# Fitting an antibody to a DinB family protein

The surface this antibody covers on its target, a DinB family protein from Actinomycetota, is mostly helical and rich in aspartate and glutamate, with histidines, tryptophans and a few loops alongside. All structures and outcomes here are computed, so read every effect on binding as a prediction.

Target sequence: MDRDALLGREDEAWSAFVDAFAGLPDDRREVEGVVPGWSVKDLVWHCGYWADYVGDVLERISAGQPEPPDQDWEALNTMVAEDGKRLPWDEVIVAAERGRDRARAALIAMSDVTDAAASEFTDETFDHYEEHTAEIAAFAAAGKG

Starting antibody Fv: VH: QVQLQESGPGLVKPSETLSLTCTVSGFSPSSYRDHWVRQAPGKGLEWLGVINSNGRTFYNTPFTSRLTISVDTSKNQFSLKLSSVTAADTAVYYCARGGFYSIKHWGQGTLVTVSS VL: EIVLTQSPDFQSVTPKEKVTITCRASQSIDDNLHWYQQKPDQSPKLLIKHVDIKESGIPSRFSGSGSGTDFTLTINSLEAEDAATYYCQQSNTDPWTFGQGTKLEIK

Modelled complex:
């Protein structure tokens, strides 16, 4: 999949992700249980964080720098989620859009989209958005009952 | 790097329960699903089931009455129990960890023989 | 359940030749088709996800194509180390399913 196809696929998945929560009443955005311990707001923050992360990875690849070291990603997810819980919805959505924008800009700026860059971008953008879109859609449907 | 290792008895008697544990070490991606896949000798890969990050399971249709997949987060382990086994359940059993769409990390596999 | 049918089941091939393996789904699976290589006595290895996105470290001779119901794995200049069984896998619908496998042997 070339750069334009990756960008198009990401845009399609992001649009579906936004649509999944755009219709939710304000009082449901912070209700935990979309996945254990997390709300829609937590998932939006989480997706934005990982989009920002892959932006950093792609920027490093472009600069010939080492990728970030392996770490306890589950522990990182927990710490990141705690930070996002302190923020209001409006700040969380702006931060998530910035993370998305960084990922896209990093891919656009690459002179060569390597297999590693394409694979990382896939994992942390449209695959990741689509996973949580499915969870949010299930949560929205359950709340109507 | 994520590493997965299957453990459990290599020999199980017919009608008994096959029980395997997968121990996960190293660091995984941001989200994941945990799978069991098996391969009878000389045959193809057969997907048994999965446990998702939300704790929900999905079992392949032939196994819905016999299969249980569970997780022990305190030990960084997930497990397989397959009840009422027959010779047809003789296979190499793989534990695996992947993302939402594919399976990137595989254990080395462990042969389980069902025999009297 | 979505059935994946691979072709051929077996192929004996000469090094440096082009090899094509097909996978046909019983219904549309969009781009949710992935390819694995399993060398003798080894675990499966993910080669390609979403039809044509190669995993890091996969040689350039491997490529994937297709959409909907018809998918292809191509090895453009076969090397001896490519002797393995190749599987397609779909993740469009639970349960996930594998094709029956295509075994490649090198002459």
């Amino acid at each position: 999949m070339d750069r334009d196809a990756l960008l198009g696929r990401e845009d399609e998945a992001w649009s579906a992700f936004v649509d999944a929560f755009a219709g939710l009443p304000d009082d449901r955005r912070e209700v935990e249980g979309v996945v254990p311990g997390w709300s829609v707001k937590d998932l939006v923050w989480h997706c934005g964080y990982w989009a920002d992360y892959v932006g950093d990875v792609l920027e490093r690849i472009s600069a010939g720098q080492p990728e970030p070291p392996d770490q306890d990603w589950e522990a990182l997810n927990t710490m990141v989620a705690e930070d996002g819980k302190r923020l209001p919805w409006d700040e969380v959505i702006v931060a998530a859009e910035r993370g998305r924008d960084r990922a896209r800009a990093a891919l656009i700026a690459m002179s060569d989209v390597t297999d590693a860059a394409a694979s990382e971008f896939t994992d942390e953008t449209f695959d990741h958005y689509e996973e949580h879109t499915a969870e949010i859609a299930a949560f929205a449907a359950a709340g109507k009952g | 790097q994520v590493q997965l290792q299957e453990s459990g008895p290599g020999l199980v008697k017919p009608s008994e329960t096959l029980s395997l544990t997968c121990t996960v070490s190293g660091f995984s991606p941001s989200s994941y699903r945990d799978h069991w896949v098996r391969q009878a000798p000389g045959k193809g890969l057969e997907w048994l089931g999965v446990i998702n990050s939300n704790g929900r399971t999905f079992y392949n249709t032939p196994f819905t009455s016999r299969l249980t997949i569970s997780v022990d987060t305190s030990k960084n382990q997930f497990s397989l129990k397959l009840s009422s086994v027959t010779a047809a359940d003789t296979a190499v059993y793989y534990c695996a960890r992947g993302g939402f769409y594919s399976i990137k990390h595989w254990g080395q596999g462990t042969l389980v023989t069902v025999s009297s | 359940e979505i059935v994946l049918t691979q072709s051929p089941d077996f192929q004996s091939v000469t090094p440096k030749e082009k090899v094509t393996i097909t996978c046909r789904a019983s219904q549309s699976i969009d781009d949710n088709l992935h390819w694995y290589q399993q060398k003798p006595d080894q675990s499966p290895k993910l080669l390609i996800k979403h039809v044509d996105i190669k995993e890091s470290g996969i040689p350039s001779r491997f490529s994937g194509s297709g959409s909907g119901t018809d998918f292809t794995l191509t090895i453009n200049s076969l090397e001896a180390e490519d002797a393995a069984t190749y599987y397609c896998q779909q993740s469009n619908t639970d349960p996930w399913t594998f094709g029956q496998g295509t075994k490649l042997e090198i002459k």

Numbering is sequential along each chain. Antibody residues carry a VH or VL prefix, and unprefixed residues belong to the target. Each design is built from and compared with the best so far, called the reference.

## VH S30Q

VH Ser30, in CDR-H1, rests against Trp50 and makes a backbone hydrogen bond to Asn77. What does a longer polar side chain do here?

Predicted affinity increases greatly, and this design becomes the reference. Glutamine keeps those contacts and hydrogen-bonds to His46, Trp50, Glu124 and His128, while VH Tyr32 settles against Glu74. The amide, both donor and acceptor, probably reaches partners too distant for serine.

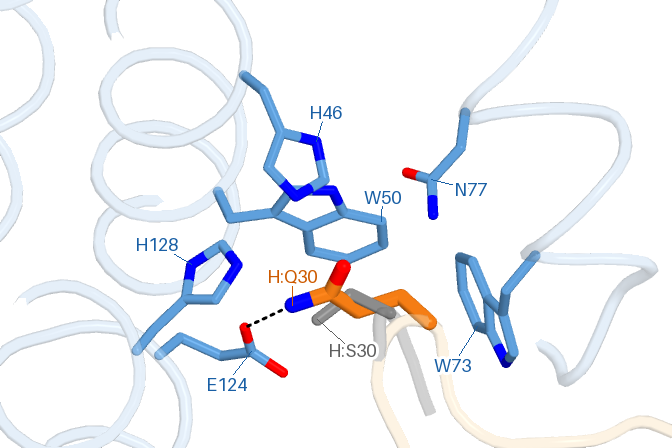
VH S30Q, with the old side chain gray, the new one orange and target residues including His46, Trp50, Glu124 and His128 blue. Throughout, dashed lines are the polar contacts of just the one model drawn; some don't hold up in repeat predictions, and the text doesn't count them.

## VL N32D

In CDR-L1, VL Asn32 only grazes Arg9. How does a negative charge fare beside that arginine?

The mutation is predicted to be very damaging. Aspartate finds no lasting partner, and VH Phe100 and VL Lys49 lose contacts elsewhere. Repulsion from the largely acidic surface may outweigh any attraction to Arg9.

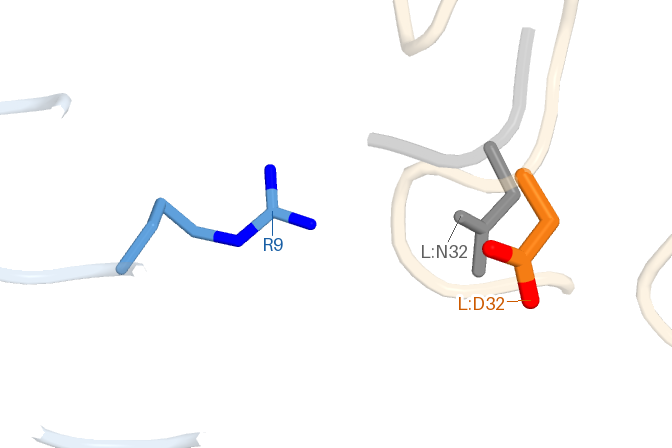
VL N32D beside Arg9.

## VH S28F

VH Ser28, in CDR-H1, lightly brushes Trp73 and Glu74. Can an aromatic ring make more of the tryptophan?

The design is predicted to bind far more weakly. Phenylalanine merely skims Trp73, while hydrogen bonds vanish from VH Gln30 to His46 and Asn77 and from VH Tyr32 to Glu74. Its bulk seems to unsettle the loop.

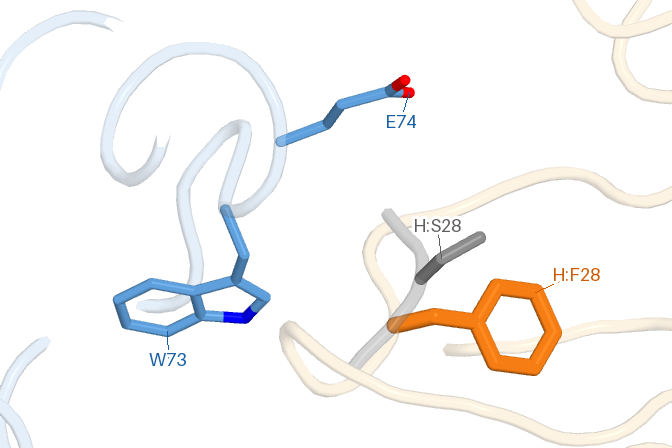
VH S28F with Trp73 and Glu74.

## VH F27I/VL D31P

VH Phe27 in CDR-H1 lies along Asp70, Gln71 and Asp72, and VL Asp31 in CDR-L1 forms a salt bridge with Arg9. What follows when they become isoleucine and proline?

Predicted affinity decreases. Isoleucine reaches only Asp70, and proline touches Arg9 without pairing with its charge. Either loss could be responsible.

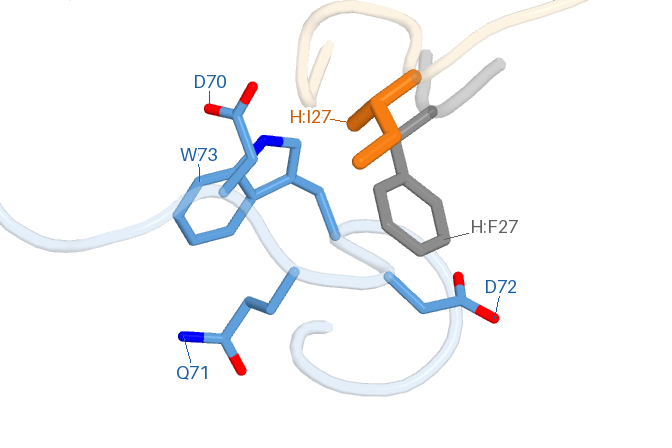
VH F27I beside Asp70, Gln71, Asp72 and Trp73.

## VH Q30I

VH Gln30 hydrogen-bonds to His46, Trp50, Glu124 and His128. Would hydrophobic isoleucine suit this partly aromatic cluster?

It is predicted to impair binding severely. The design has no reliably modeled placement, so its contacts are unknown, but an isoleucine side chain cannot supply those hydrogen bonds.

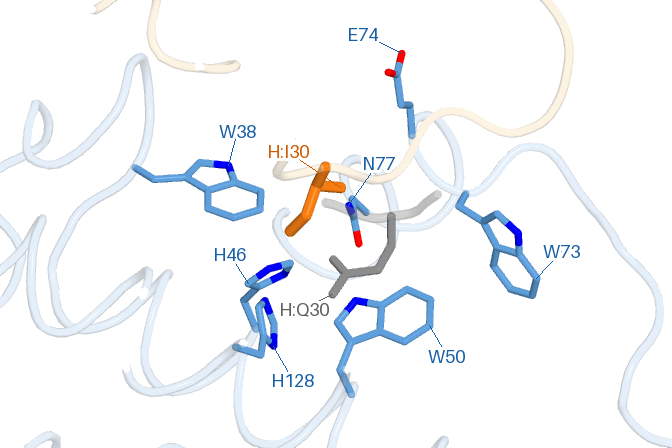
VH Q30I, laid onto the reference pose, near His46, Trp50 and His128.

## VH Q30I/F100Y

VH Gln30 bonds into the cluster around His46, while VH Phe100 in CDR-H3 leans on Glu130 and Glu131. What happens when isoleucine at the first comes with tyrosine at the second?

This design is far inferior by the score. Isoleucine touches Val35, Trp38, His46 and Asn77, tyrosine adds Ala134 to the ring's contacts, and VH Phe27 shifts toward Trp73 and Glu74. Losing glutamine's hydrogen bonds probably dominates.

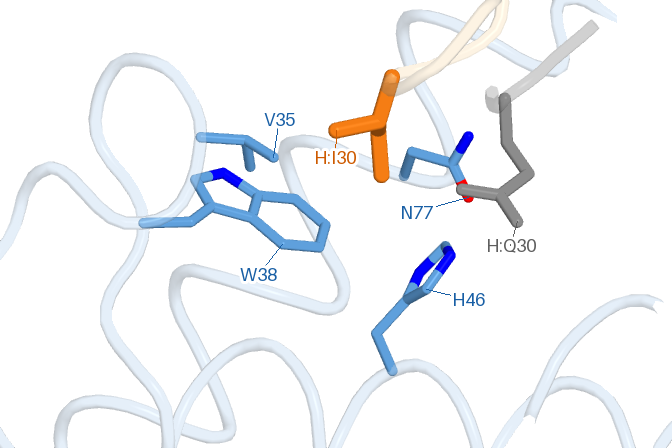
VH Q30I near Val35, Trp38, His46 and Asn77, with the old binder laid onto the new pose.

## VH R56I/F100Y

VH Arg56 in CDR-H2 scarcely reaches Ala138, and VH Phe100 sits against Glu130 and Glu131. How do isoleucine and tyrosine fare in their places?

The pair is predicted to improve binding, and both mutations join VH S30Q in the reference. Isoleucine makes no stable contact, tyrosine stays against both glutamates, and VL Ile53 gains contact with Ser119. These contacts do not clearly explain the gain, and neither mutation can be credited alone.

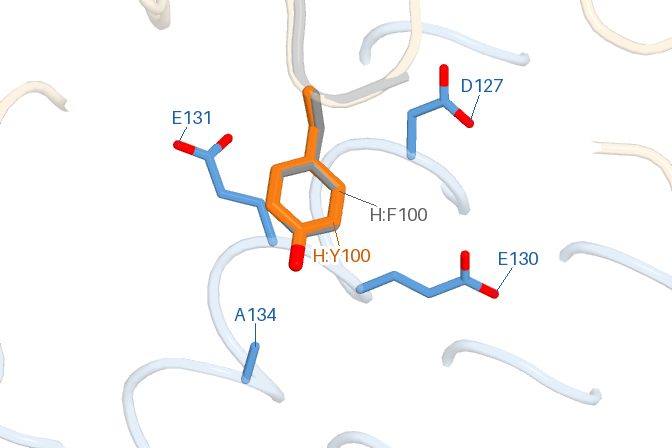
VH F100Y with Asp127, Glu130, Glu131 and Ala134.

## VH Q30I/Y101F

VH Gln30 holds its polar network, and VH Tyr101 in CDR-H3 rests on Asp127 and hydrogen-bonds to Glu130. What if isoleucine and phenylalanine make both nonpolar?

Predicted affinity decreases sharply. Isoleucine lies against Trp38, and phenylalanine touches Asp127 and Glu130 without the hydrogen bond. Since VH Q30I alone is predicted to be very damaging, the cost of removing the hydroxyl remains unclear.

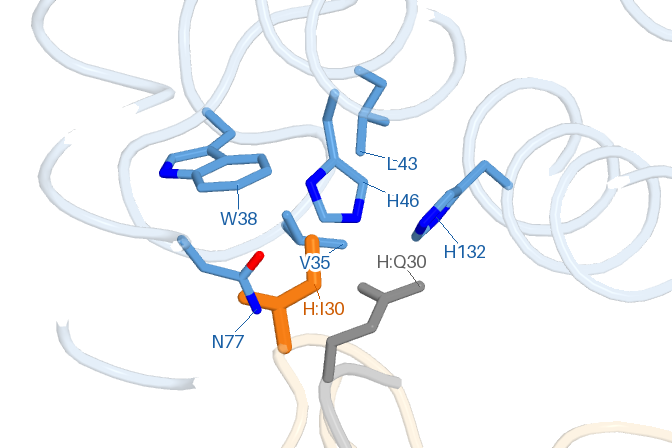
VH Q30I near Trp38, His46 and Asn77, with the old binder laid onto the new pose.

## VL K49L

The framework residue VL Lys49 hydrogen-bonds to Ser119, touches Thr122 and forms a salt bridge with Asp123. Can leucine serve here?

Binding is predicted to be much weaker. Leucine has no consistent contact, and the antibody sits differently on the target. The lysine's charged tip likely helps position VL.

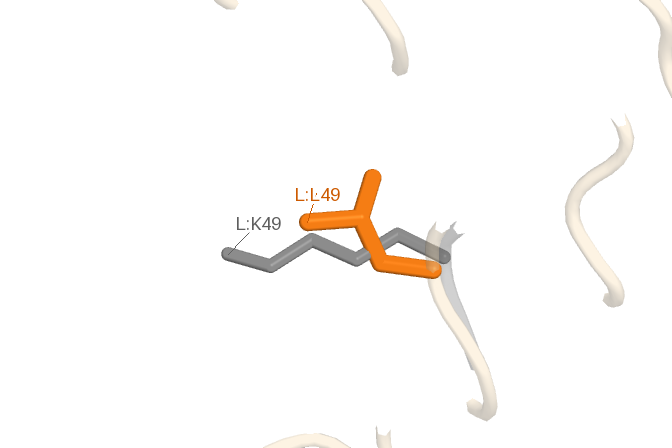
VL K49L, with the old binder laid onto the new pose and no target residue close enough to draw.

## VH Q30I/R33K

Within CDR-H1, VH Gln30 engages the His46 cluster, whereas VH Arg33 has no regular target partner. What comes of exchanging them for isoleucine and lysine?

The combination is predicted to be highly damaging. Isoleucine again meets Trp38, lysine stays unengaged, and VH Tyr32 lets go of Glu74. The missing glutamine is the likeliest cause.

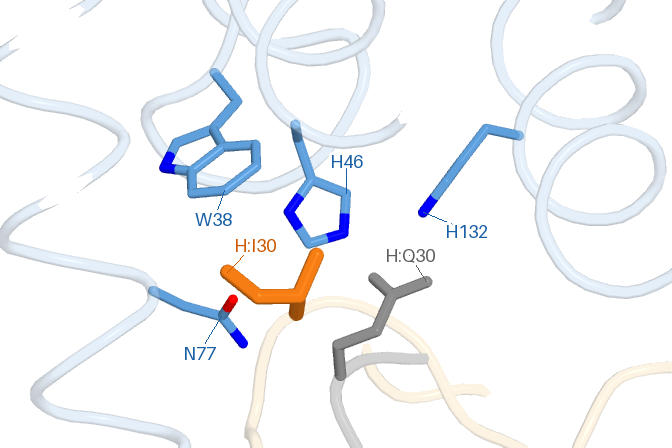
VH Q30I near Trp38, His46, Asn77 and His132, with the old binder laid onto the new pose.

## VH S31D/VL N32Y

VH Ser31 in CDR-H1 hydrogen-bonds to Glu131, and VL Asn32 is just within reach of Arg9. Do aspartate and tyrosine make better use of these sites?

The design is predicted to bind more weakly. Tyrosine hydrogen-bonds to Arg9 and Glu130, and aspartate to His46 and His128, but VH Gln30 loses its bonds to those histidines. Aspartate also sits close to negatively charged Glu131. Competition and repulsion plausibly outweigh the new bonds, although tyrosine's own effect is not isolated.

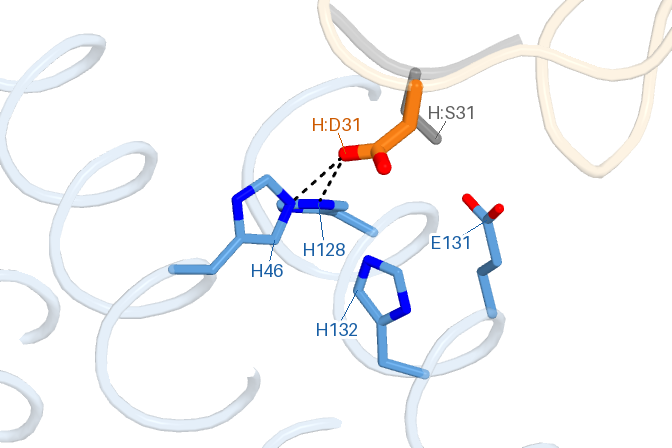
VH S31D among His46, His128, Glu131 and His132.

## VH Q30P/VL K54Y

VH Gln30 bonds to the His46 cluster, and VL Lys54 in CDR-L2 pairs with Asp115. What do proline and tyrosine do in their stead?

They are predicted to impair binding greatly. Proline retains the Trp50 contact and the backbone bond to Asn77, and tyrosine still touches Asp115. The side-chain hydrogen bonds and the salt bridge are gone, however, suggesting that contact alone is a poor substitute.

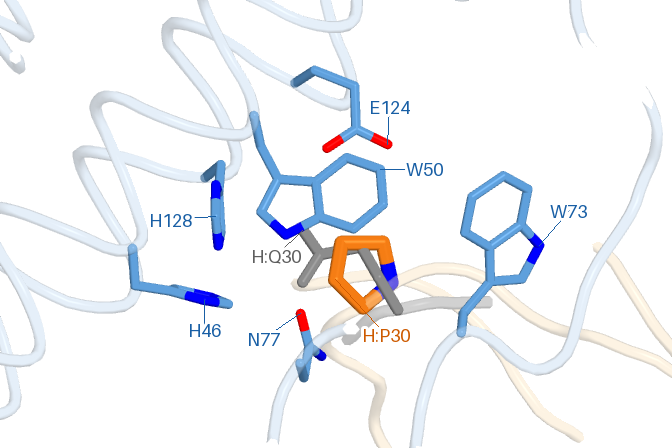
VH Q30P with His46, Trp50, Asn77, Glu124 and His128.

## VH Y100L/VL D52L

VH Tyr100 lies against Glu130 and Glu131, while VL Asp52 in CDR-L2 touches Met1 and hydrogen-bonds to its backbone. Is leucine a match for both sites?

The design is far inferior by the score. Its placement is too uncertain to read contacts from, so the lost ring, the lost hydrogen bond or both may be at fault.

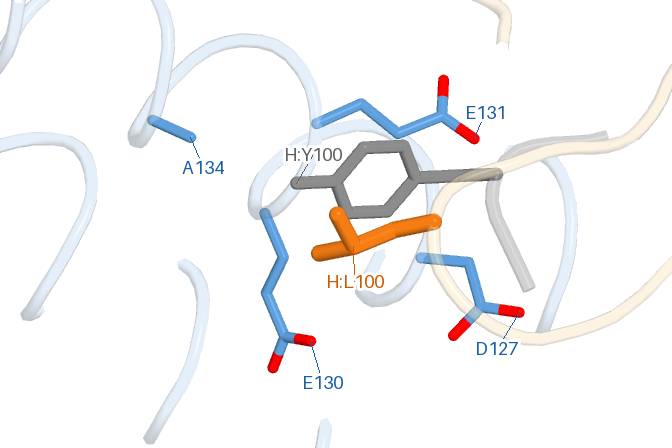
VH Y100L near Asp127, Glu130, Glu131 and Ala134.

## VL K49D

VL Lys49 engages Ser119, Thr122 and Asp123. What does reversing its charge do?

Predicted affinity decreases steeply. As with leucine, the position loses its hold and the antibody shifts. Asp123 may repel aspartate, but the absence of lysine's interactions would explain both results.

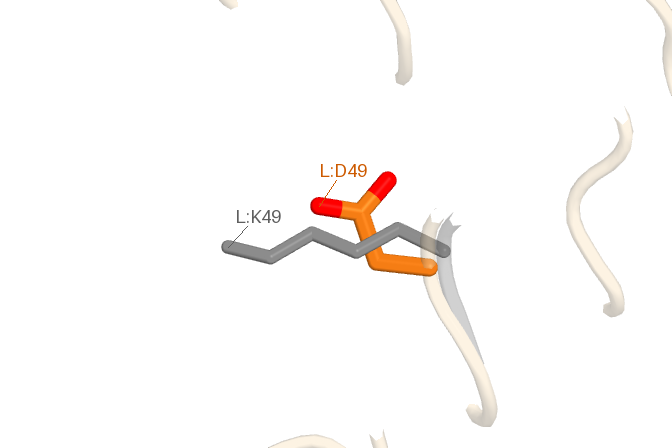
VL K49D, with the old binder laid onto the new pose and no target residue near enough to show.

## VH Q30S/Y100H

VH Gln30 reaches into the His46 cluster, and VH Tyr100 covers Glu130 and Glu131. How do the smaller, still polar serine and histidine compare?

The design is predicted to bind much more weakly. Histidine keeps both glutamate contacts, but serine engages only Asn77, and VH Phe27 and VH Tyr32 lose some packing. This fits a need for length as well as polarity at VH position 30, though histidine may contribute.

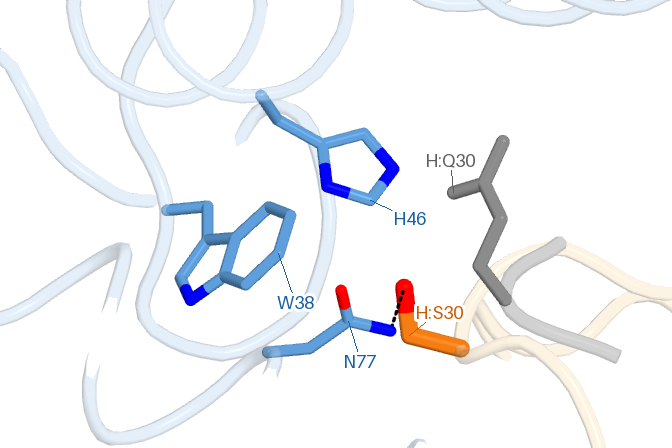
VH Q30S near Trp38, His46 and Asn77, with the old binder laid onto the new pose.

## VH S30Q/R56I/F100Y

The best design overall carries these three VH mutations and an unchanged VL. It is predicted to bind far more tightly than the starting antibody, and its interface is modeled with confidence.

Final sequence: VH: QVQLQESGPGLVKPSETLSLTCTVSGFSPQSYRDHWVRQAPGKGLEWLGVINSNGITFYNTPFTSRLTISVDTSKNQFSLKLSSVTAADTAVYYCARGGYYSIKHWGQGTLVTVSS VL: EIVLTQSPDFQSVTPKEKVTITCRASQSIDDNLHWYQQKPDQSPKLLIKHVDIKESGIPSRFSGSGSGTDFTLTINSLEAEDAATYYCQQSNTDPWTFGQGTKLEIK

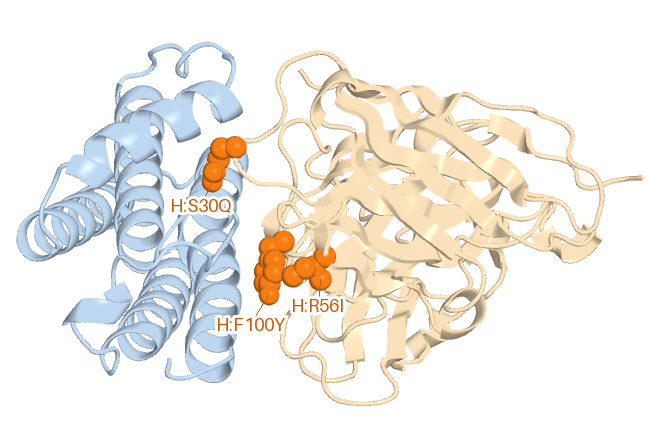
The final complex, with the target pale blue, the binder pale orange and the mutated side chains as orange spheres.

## What this target wants from a binder

The predictions favor two polar anchors: glutamine at VH position 30, reaching His46, Trp50, Glu124 and His128, and lysine at VL position 49, meeting Ser119 and Asp123.

Around them, the favored design lays VH Phe27 along Asp70 to Asp72, and VH Tyr100 and VH Tyr101 over Asp127, Glu130 and Glu131. It pairs VL Asp31 with Arg9 and VL Lys54 with Asp115. Support for these choices, and for VH Ile56, is less direct because each changes only alongside another mutation.

The predictions argue against shortening the glutamine or making either anchor nonpolar, and against a bulky ring at VH position 28. They also disfavor adding aspartate near this acidic surface, at VL positions 32 and 49 and probably at VH position 31.